Scientist: The target is the photosystem II lipoprotein Psb27 from Synechocystis sp.: CDSGTGLTGNYSQDTLTVIATLREAIDLPQDAPNRQEVQDTARGQINDYISRYRRKGDAGGLKSFTTMQTALNSLAGYYTSYGARPIPEKLKKRLQLEFTQAERSIERGV

The starting minibinder is: MSEKEKLAIEFVKRMAEITEDVGEAFMKEAKGKEELEEIKKAFKKFKKIMEKNAKDFAAELLSDND

Modelled complex:
């Protein structure tokens, strides 16, 4: 039942899981041989995460979720528009900041 | 202003900031006219996607309480 994404249905746990995956994905070297596979896995996880929590009432208004939406939409849009080009350091730093904010929001229950 | 309104405004602002930051980074690094043209086309696509996503999610966030 848990095929391919690693998400459990627990909001806090799934958010942290997605953050960990995306941190690894954005640090991949430009010439990594598994780059496409990692990007495809990340896209699947993003879609699953959004699908699970977008319509859950208690998650939809949380600061952690809006922070995740910023990061997830930015990364998805980036891959769609810039393709295989390496992620600029400025975007990597911005995404890491968004991920840290989401983690802190989860710790505070917001 | 409501918490949902604050979140929506912040979301739209952050999406716009990221869009400009990525575009600026690539335009500074572009070498030559051909690469610059490719980067400008990608930026237009990225901006359109980011603006659409920002608008859609912000609207969804604001409608959640009503």
């Amino acid at each position: 039942c848990d095929s391919g994404t690693g998400l459990t249905g627990n909001y806090s746990q799934d958010t942290l899981t997605v953050i960990a995956t995306l941190r690894e994905a954005i640090d991949l070297p430009q010439d990594a041989p598994n780059r496409q596979e990692v990007q495809d896995t990340a896209r699947g996880q993003i879609n699953d995460y959004i699908s699970r929590y977008r319509r859950k009432g208690d998650a939809g208004g949380l600061k952690s979720f809006t922070t995740m939406q910023t990061a997830l939409n930015s990364l998805a849009g980036y891959y769609t528009s810039y393709g295989a080009r390496p992620i600029p350091e400025k975007l990597k730093k911005r995404l890491q900041l968004e991920f840290t904010q989401a983690e802190r929001s989860i710790e505070r229950g917001v | 202003m409501s918490e949902k309104e604050k979140l929506a405004i912040e979301f739209v602002k952050r999406m716009a900031e990221i869009t400009e930051d990525v575009g600026e980074a690539f335009m500074k690094e572009a070498k030559g006219k051909e690469e610059l043209e490719e980067i400008k086309k990608a930026f237009k696509k990225f901006k359109k996607i980011m603006e659409k996503n920002a608008k859609d999610f912000a609207a969804e966030l604001l409608s959640d309480n009503d």

All structures and binding effects here are predicted by computation rather than measured.

The first variant changes the binder by F26M and F57L. F26 rests against target Y78, Y82, R85 and P88, and F57 against target F65, T66 and Q69. Would binding suffer?

Colleague: No, it is predicted to hold steady, so the start remains the reference. M26 keeps only the two tyrosines and L57 only target Q69. Binder E38 and I39 now reach target Y82, which may compensate.

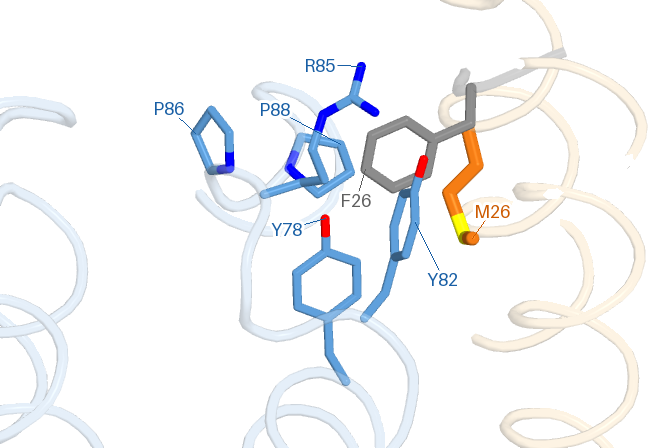
F26M is shown with the old side chain in gray, the new in orange, and target Y78, Y82, R85, P86 and P88 in blue. Throughout, dashed lines are the polar contacts of just the one model drawn; a bond that most other predictions lack is treated as absent in the text.

Scientist: Next come G23L, K45L and N53T. G23 grazes target Y82, K45 touches target S81 and hydrogen-bonds to the T80 backbone, and N53 hydrogen-bonds to target N73. How would you classify this variant?

Colleague: Affinity-reducing, by prediction, so it is dropped. L45 and T53 still touch target S81 and N73, respectively, but both hydrogen bonds disappear, and L23 finds no lasting partner. Losing those bonds may be the cost.

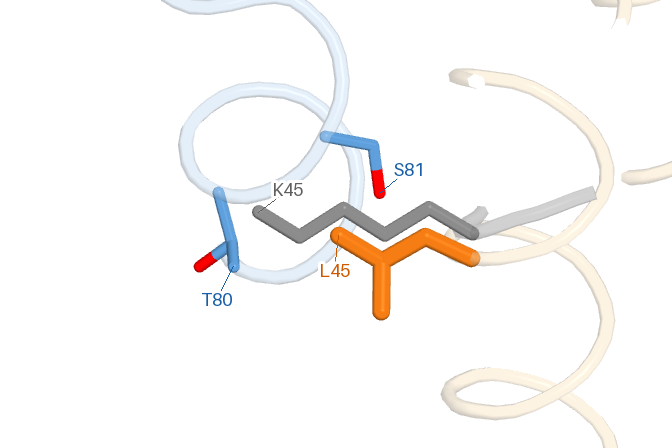
K45L is shown beside target T80 and S81.

Scientist: How does F26M with A42N look? F26, on the first helix, meets target Y78, Y82, R85 and P88, while A42, on the second, touches only Y82.

Colleague: Promising: predicted binding improves, and this becomes the reference. M26 keeps all those partners here, N42 adds target S81, and binder I39 reaches target R85. The helices may fit more closely around this patch, though neither change can take the credit alone.

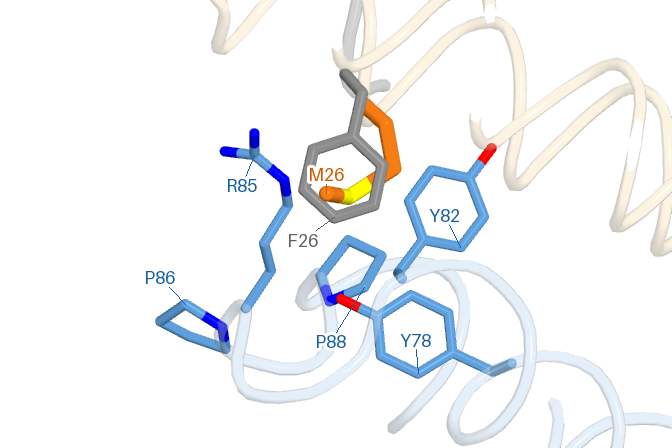
F26M is shown among target Y78, Y82, R85, P86 and P88.

Scientist: L36 has no lasting target contact, I39 leans on target R85, and F43 grazes target Y82. Would L36K, I39L and F43H hurt binding?

Colleague: No, modelled binding stays about level, and the reference stands. L39 adds target Y82, while K36 stays clear and H43 remains marginal. The extra packing brings no evident benefit in this combination.

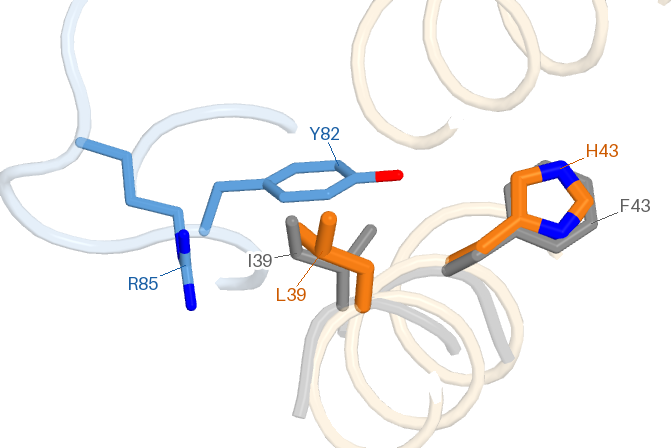
I39L and F43H are shown with target Y82 and R85.

Scientist: Classify N42M with K45H. N42 sits against target S81 and Y82, and K45 against that same serine.

Colleague: Neutral in the predictions, so neither is kept. M42 trades target S81 for R85, H45 only brushes S81, and binder I39 loses its contact with R85. The gains and losses may cancel.

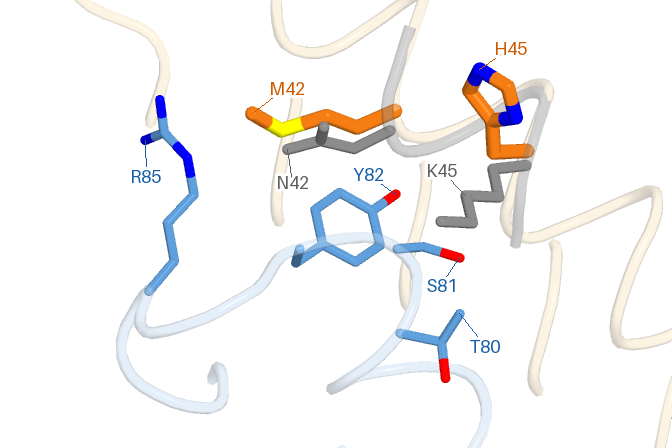
N42M and K45H are shown with target T80, S81, Y82 and R85.

Scientist: How do R14K, I39L and D66N look? R14 touches target T70, forms a salt bridge with E98 and hydrogen-bonds to Q101, but lies near the target's positive R94. I39 meets target R85, and terminal D66 has no stable partner.

Colleague: Mildly promising: computed binding improves slightly, and all three enter the reference. K14 keeps arginine's favorable contacts and sits near target K63 instead of R94, while binder E10 pairs with K63. L39 adds target Y82, and N66 stays free. Better charge balance or added packing could explain the gain.

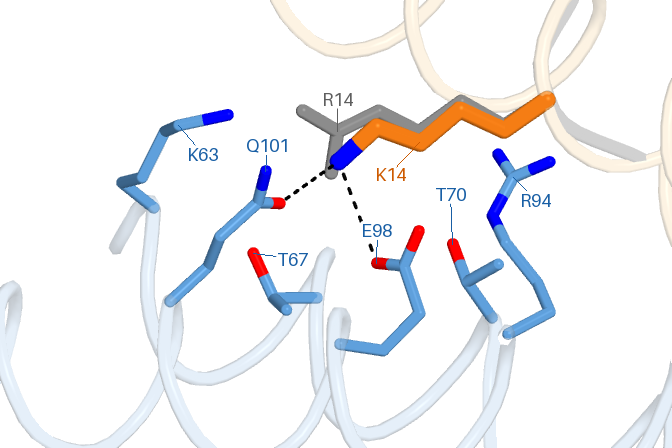
R14K is shown among target K63, T67, T70, R94, E98 and Q101.

Scientist: On this reference, L36 is still off the interface and F43 only skims target Y82. If L36K and F43H were made, would binding suffer?

Colleague: No, it is expected to hold steady, and the reference is unchanged. Neither new side chain gains a partner, so these positions probably contribute little directly.

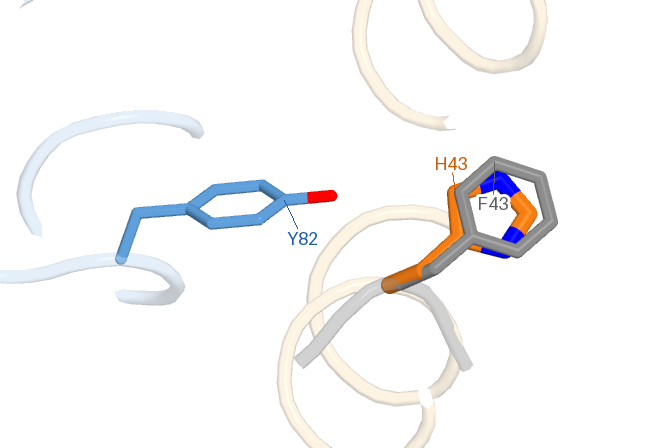
F43H is shown beside target Y82.

Scientist: How would you class E37K with F43H? E37 makes no lasting target contact, and F43 lies at the fringe of target Y82.

Colleague: Neutral for predicted affinity, so neither carries forward. K37 and H43 are just as peripheral. Elsewhere, binder E10 and D21 lose salt bridges to target K63 and K90, perhaps offset by binder K45 engaging target T80 and binder F57 reaching target R54.

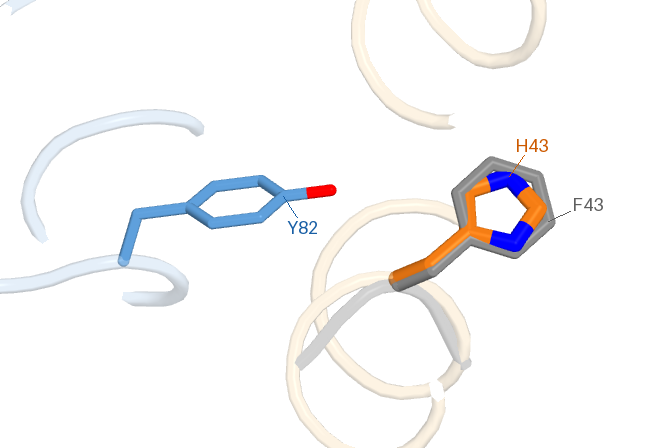
F43H is drawn with target Y82.

Scientist: How about K14R with E38K? K14 contacts target T70, E98 and Q101, and E38 forms a salt bridge with target R85.

Colleague: Unremarkable, with modelled binding about the same, so the reference stays. R14 keeps target E98 and Q101 but loses T70. K38 gives up the salt bridge and hardly reaches target R85, which suggests that pairing is dispensable here.

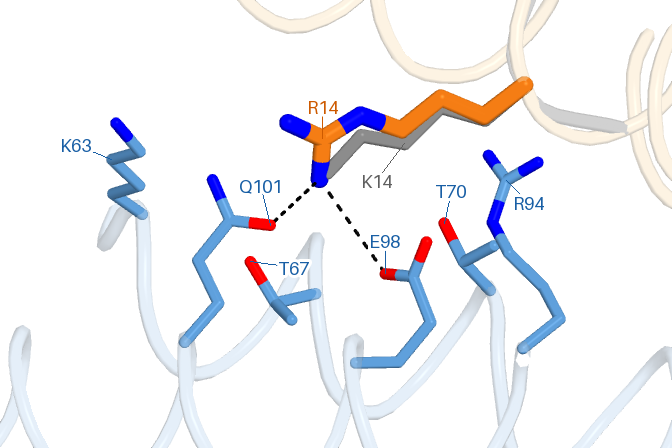
K14R is shown among target K63, T67, T70, R94, E98 and Q101.

Scientist: Would binding suffer with L36K, E37K and F43H together? Of the old residues, only F43 even brushes the target, at Y82.

Colleague: No, the prediction is about level, and none is adopted. Both lysines stay off the target and H43 hardly meets it. A few contacts fade elsewhere, including binder M26 with target Y78, at no apparent cost.

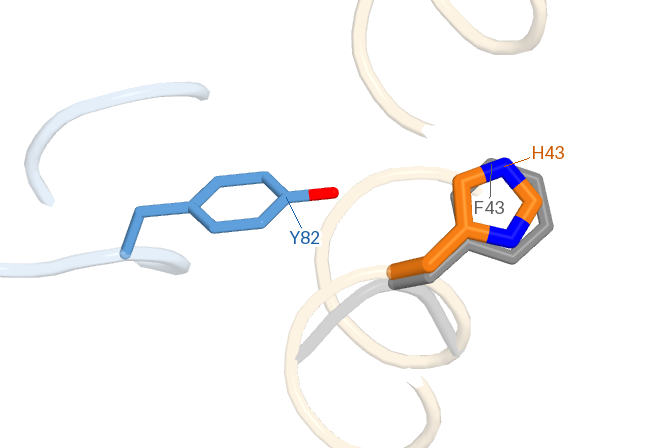
F43H appears next to target Y82.

Scientist: Classify N42L with N53D. N42 lies against target S81 and Y82, and N53 touches and hydrogen-bonds to target N73.

Colleague: Slightly affinity-enhancing, as computed, and both join the reference. L42 keeps only target Y82, D53 touches target N73 without the hydrogen bond, and binder K45 bonds to the target T80 backbone. Leucine may suit the tyrosine ring, but the contacts do not clearly explain the gain or separate the two changes.

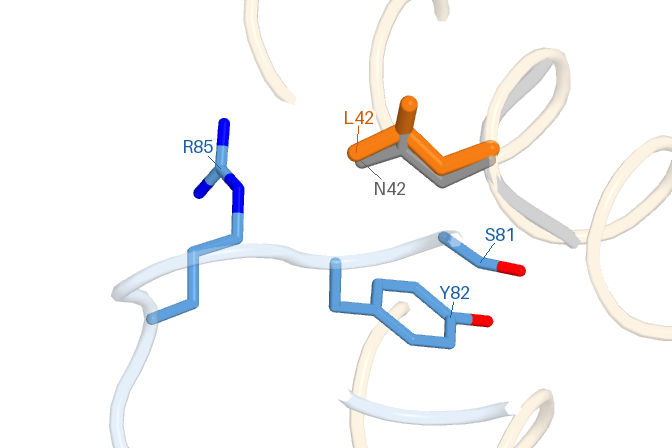
N42L is shown with target S81, Y82 and R85.

Scientist: How do F11H and K14R look? F11 rests on target Q69 and T70, while K14 touches target T70 and pairs with E98.

Colleague: Predicted binding is essentially unchanged, so the reference holds. H11 keeps both partners and hydrogen-bonds to target T70. R14 bonds to target Q101 but approaches the positive R94, and binder V22 and A25 lose target Y82 and P88. The new bonds may merely balance those drawbacks.

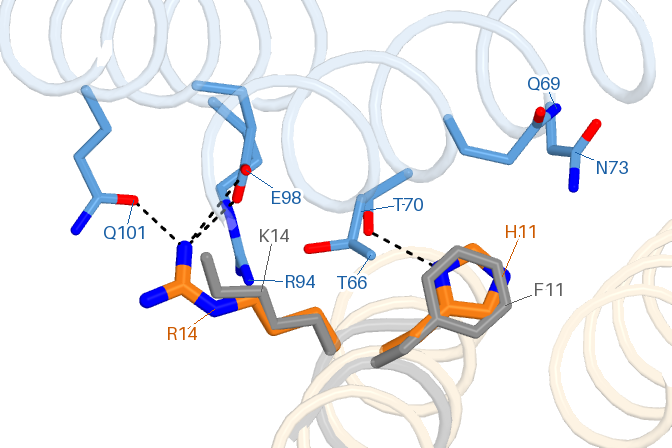
K14R and F11H are shown with target T66, Q69, T70, N73, R94, E98 and Q101.

Scientist: L7 nestles against target K63 and T66, and F57 against target R54, F65, T66 and Q69. Would L7N with F57W harm binding?

Colleague: Yes, binding is predicted to suffer, and both are set aside. N7 hydrogen-bonds to the target G60 backbone but leaves K63, while W57 and binder L61 both lose target T66. Thinner nonpolar packing around that threonine is a plausible cause.

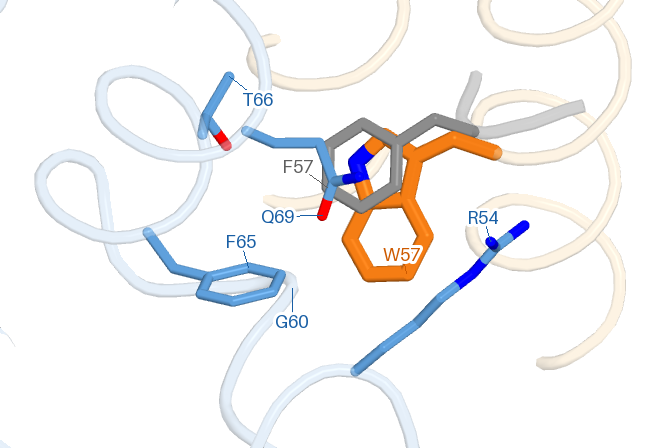
F57W is shown among target R54, G60, F65, T66 and Q69.

Scientist: Which class fits L7Q with M50Q? L7 covers target K63 and T66, and M50 touches target S74.

Colleague: Affinity-reducing in the predictions, so the reference stays. Q7 exchanges its packing for a hydrogen bond to the target G61 backbone, and Q50 adds one to target S74. Amides must shed water to enter an interface, and these bonds may not repay that cost and the lost leucine contacts.

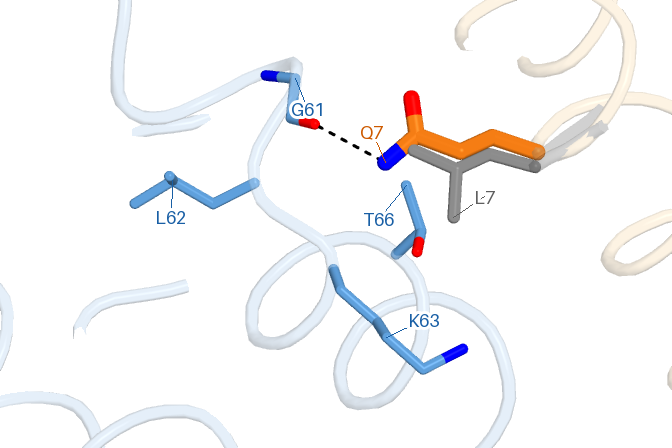
L7Q is shown beside target G61, L62, K63 and T66.

Scientist: How does L42M with E60W look? L42 touches target Y82, and E60 forms salt bridges with target R54 and R55.

Colleague: Unremarkable: computed binding barely moves, and neither is retained. M42 spreads across target S81, Y82 and R85, while W60 lies against target R54, G60 and F65. Broader packing may make up for the missing salt bridges.

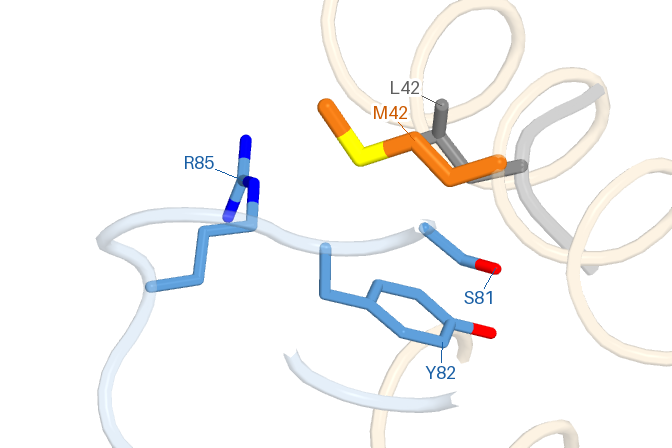
L42M is shown with target S81, Y82 and R85.

Scientist: F11 contacts target Q69 and T70. E60 pairs with target R54 and R55 and also lies along the latter. If F11Y and E60D were made, would binding suffer?

Colleague: Yes, predicted binding weakens, so the variant is dropped. Y11 keeps its partners and hydrogen-bonds to target N73, and D60 retains both salt bridges but loses the packing against target R55. The shorter acid or a partly buried hydroxyl could be responsible, but the contacts do not settle it.

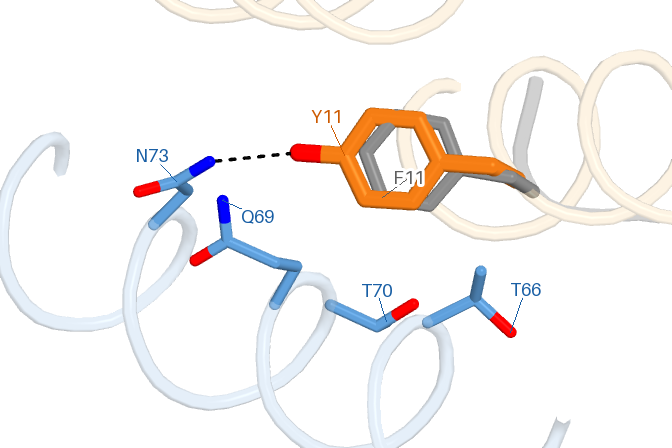
F11Y is shown with target T66, Q69, T70 and N73.

Scientist: Which design ranks best overall?

Colleague: The one carrying R14K, F26M, I39L, A42L, N53D and D66N relative to the start. It is predicted to bind far better than the start, with a confidently modelled interface: MSEKEKLAIEFVKKMAEITEDVGEAMMKEAKGKEELEELKKLFKKFKKIMEKDAKDFAAELLSDNN

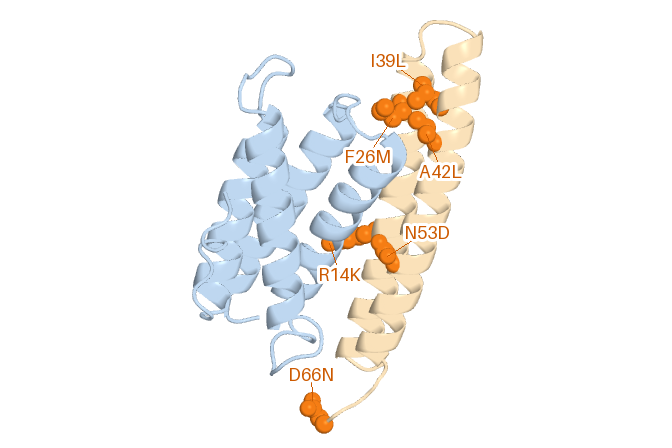
The whole final complex is shown with the target in pale blue, the binder in pale orange and the changed side chains as orange spheres.

Scientist: So what does this target want from a binder?

Colleague: The predictions favor two helices presenting a largely nonpolar face. Binder V22, M26, L39, L42 and F46 gather around target Y82, and every improving variant includes a change in that cluster, though always alongside another change. Leucine or methionine appears acceptable at binder position 42. Binder L7, F57 and L61 cover target T66, while binder F11, M15, I18 and M50 follow the target helix from Q69 to S74.

Around that face they favor complementary charges: binder E10, E17, D21 and E35 opposite target K63, R94, K90 and R85, binder E60 opposite target R54 and R55, and lysine or arginine at binder position 14 opposite target E98. Binder K45 supplies a hydrogen bond to the target T80 backbone.

Binder positions 36, 37 and 43 tolerate the changes tried but offer no predicted gain. The combinations to avoid are those that replace L7 with a polar amide, remove the hydrogen bonds at binder positions 45 and 53 together, or pair F11Y with E60D. In these predictions, an added hydrogen bond is no reliable substitute for lost packing.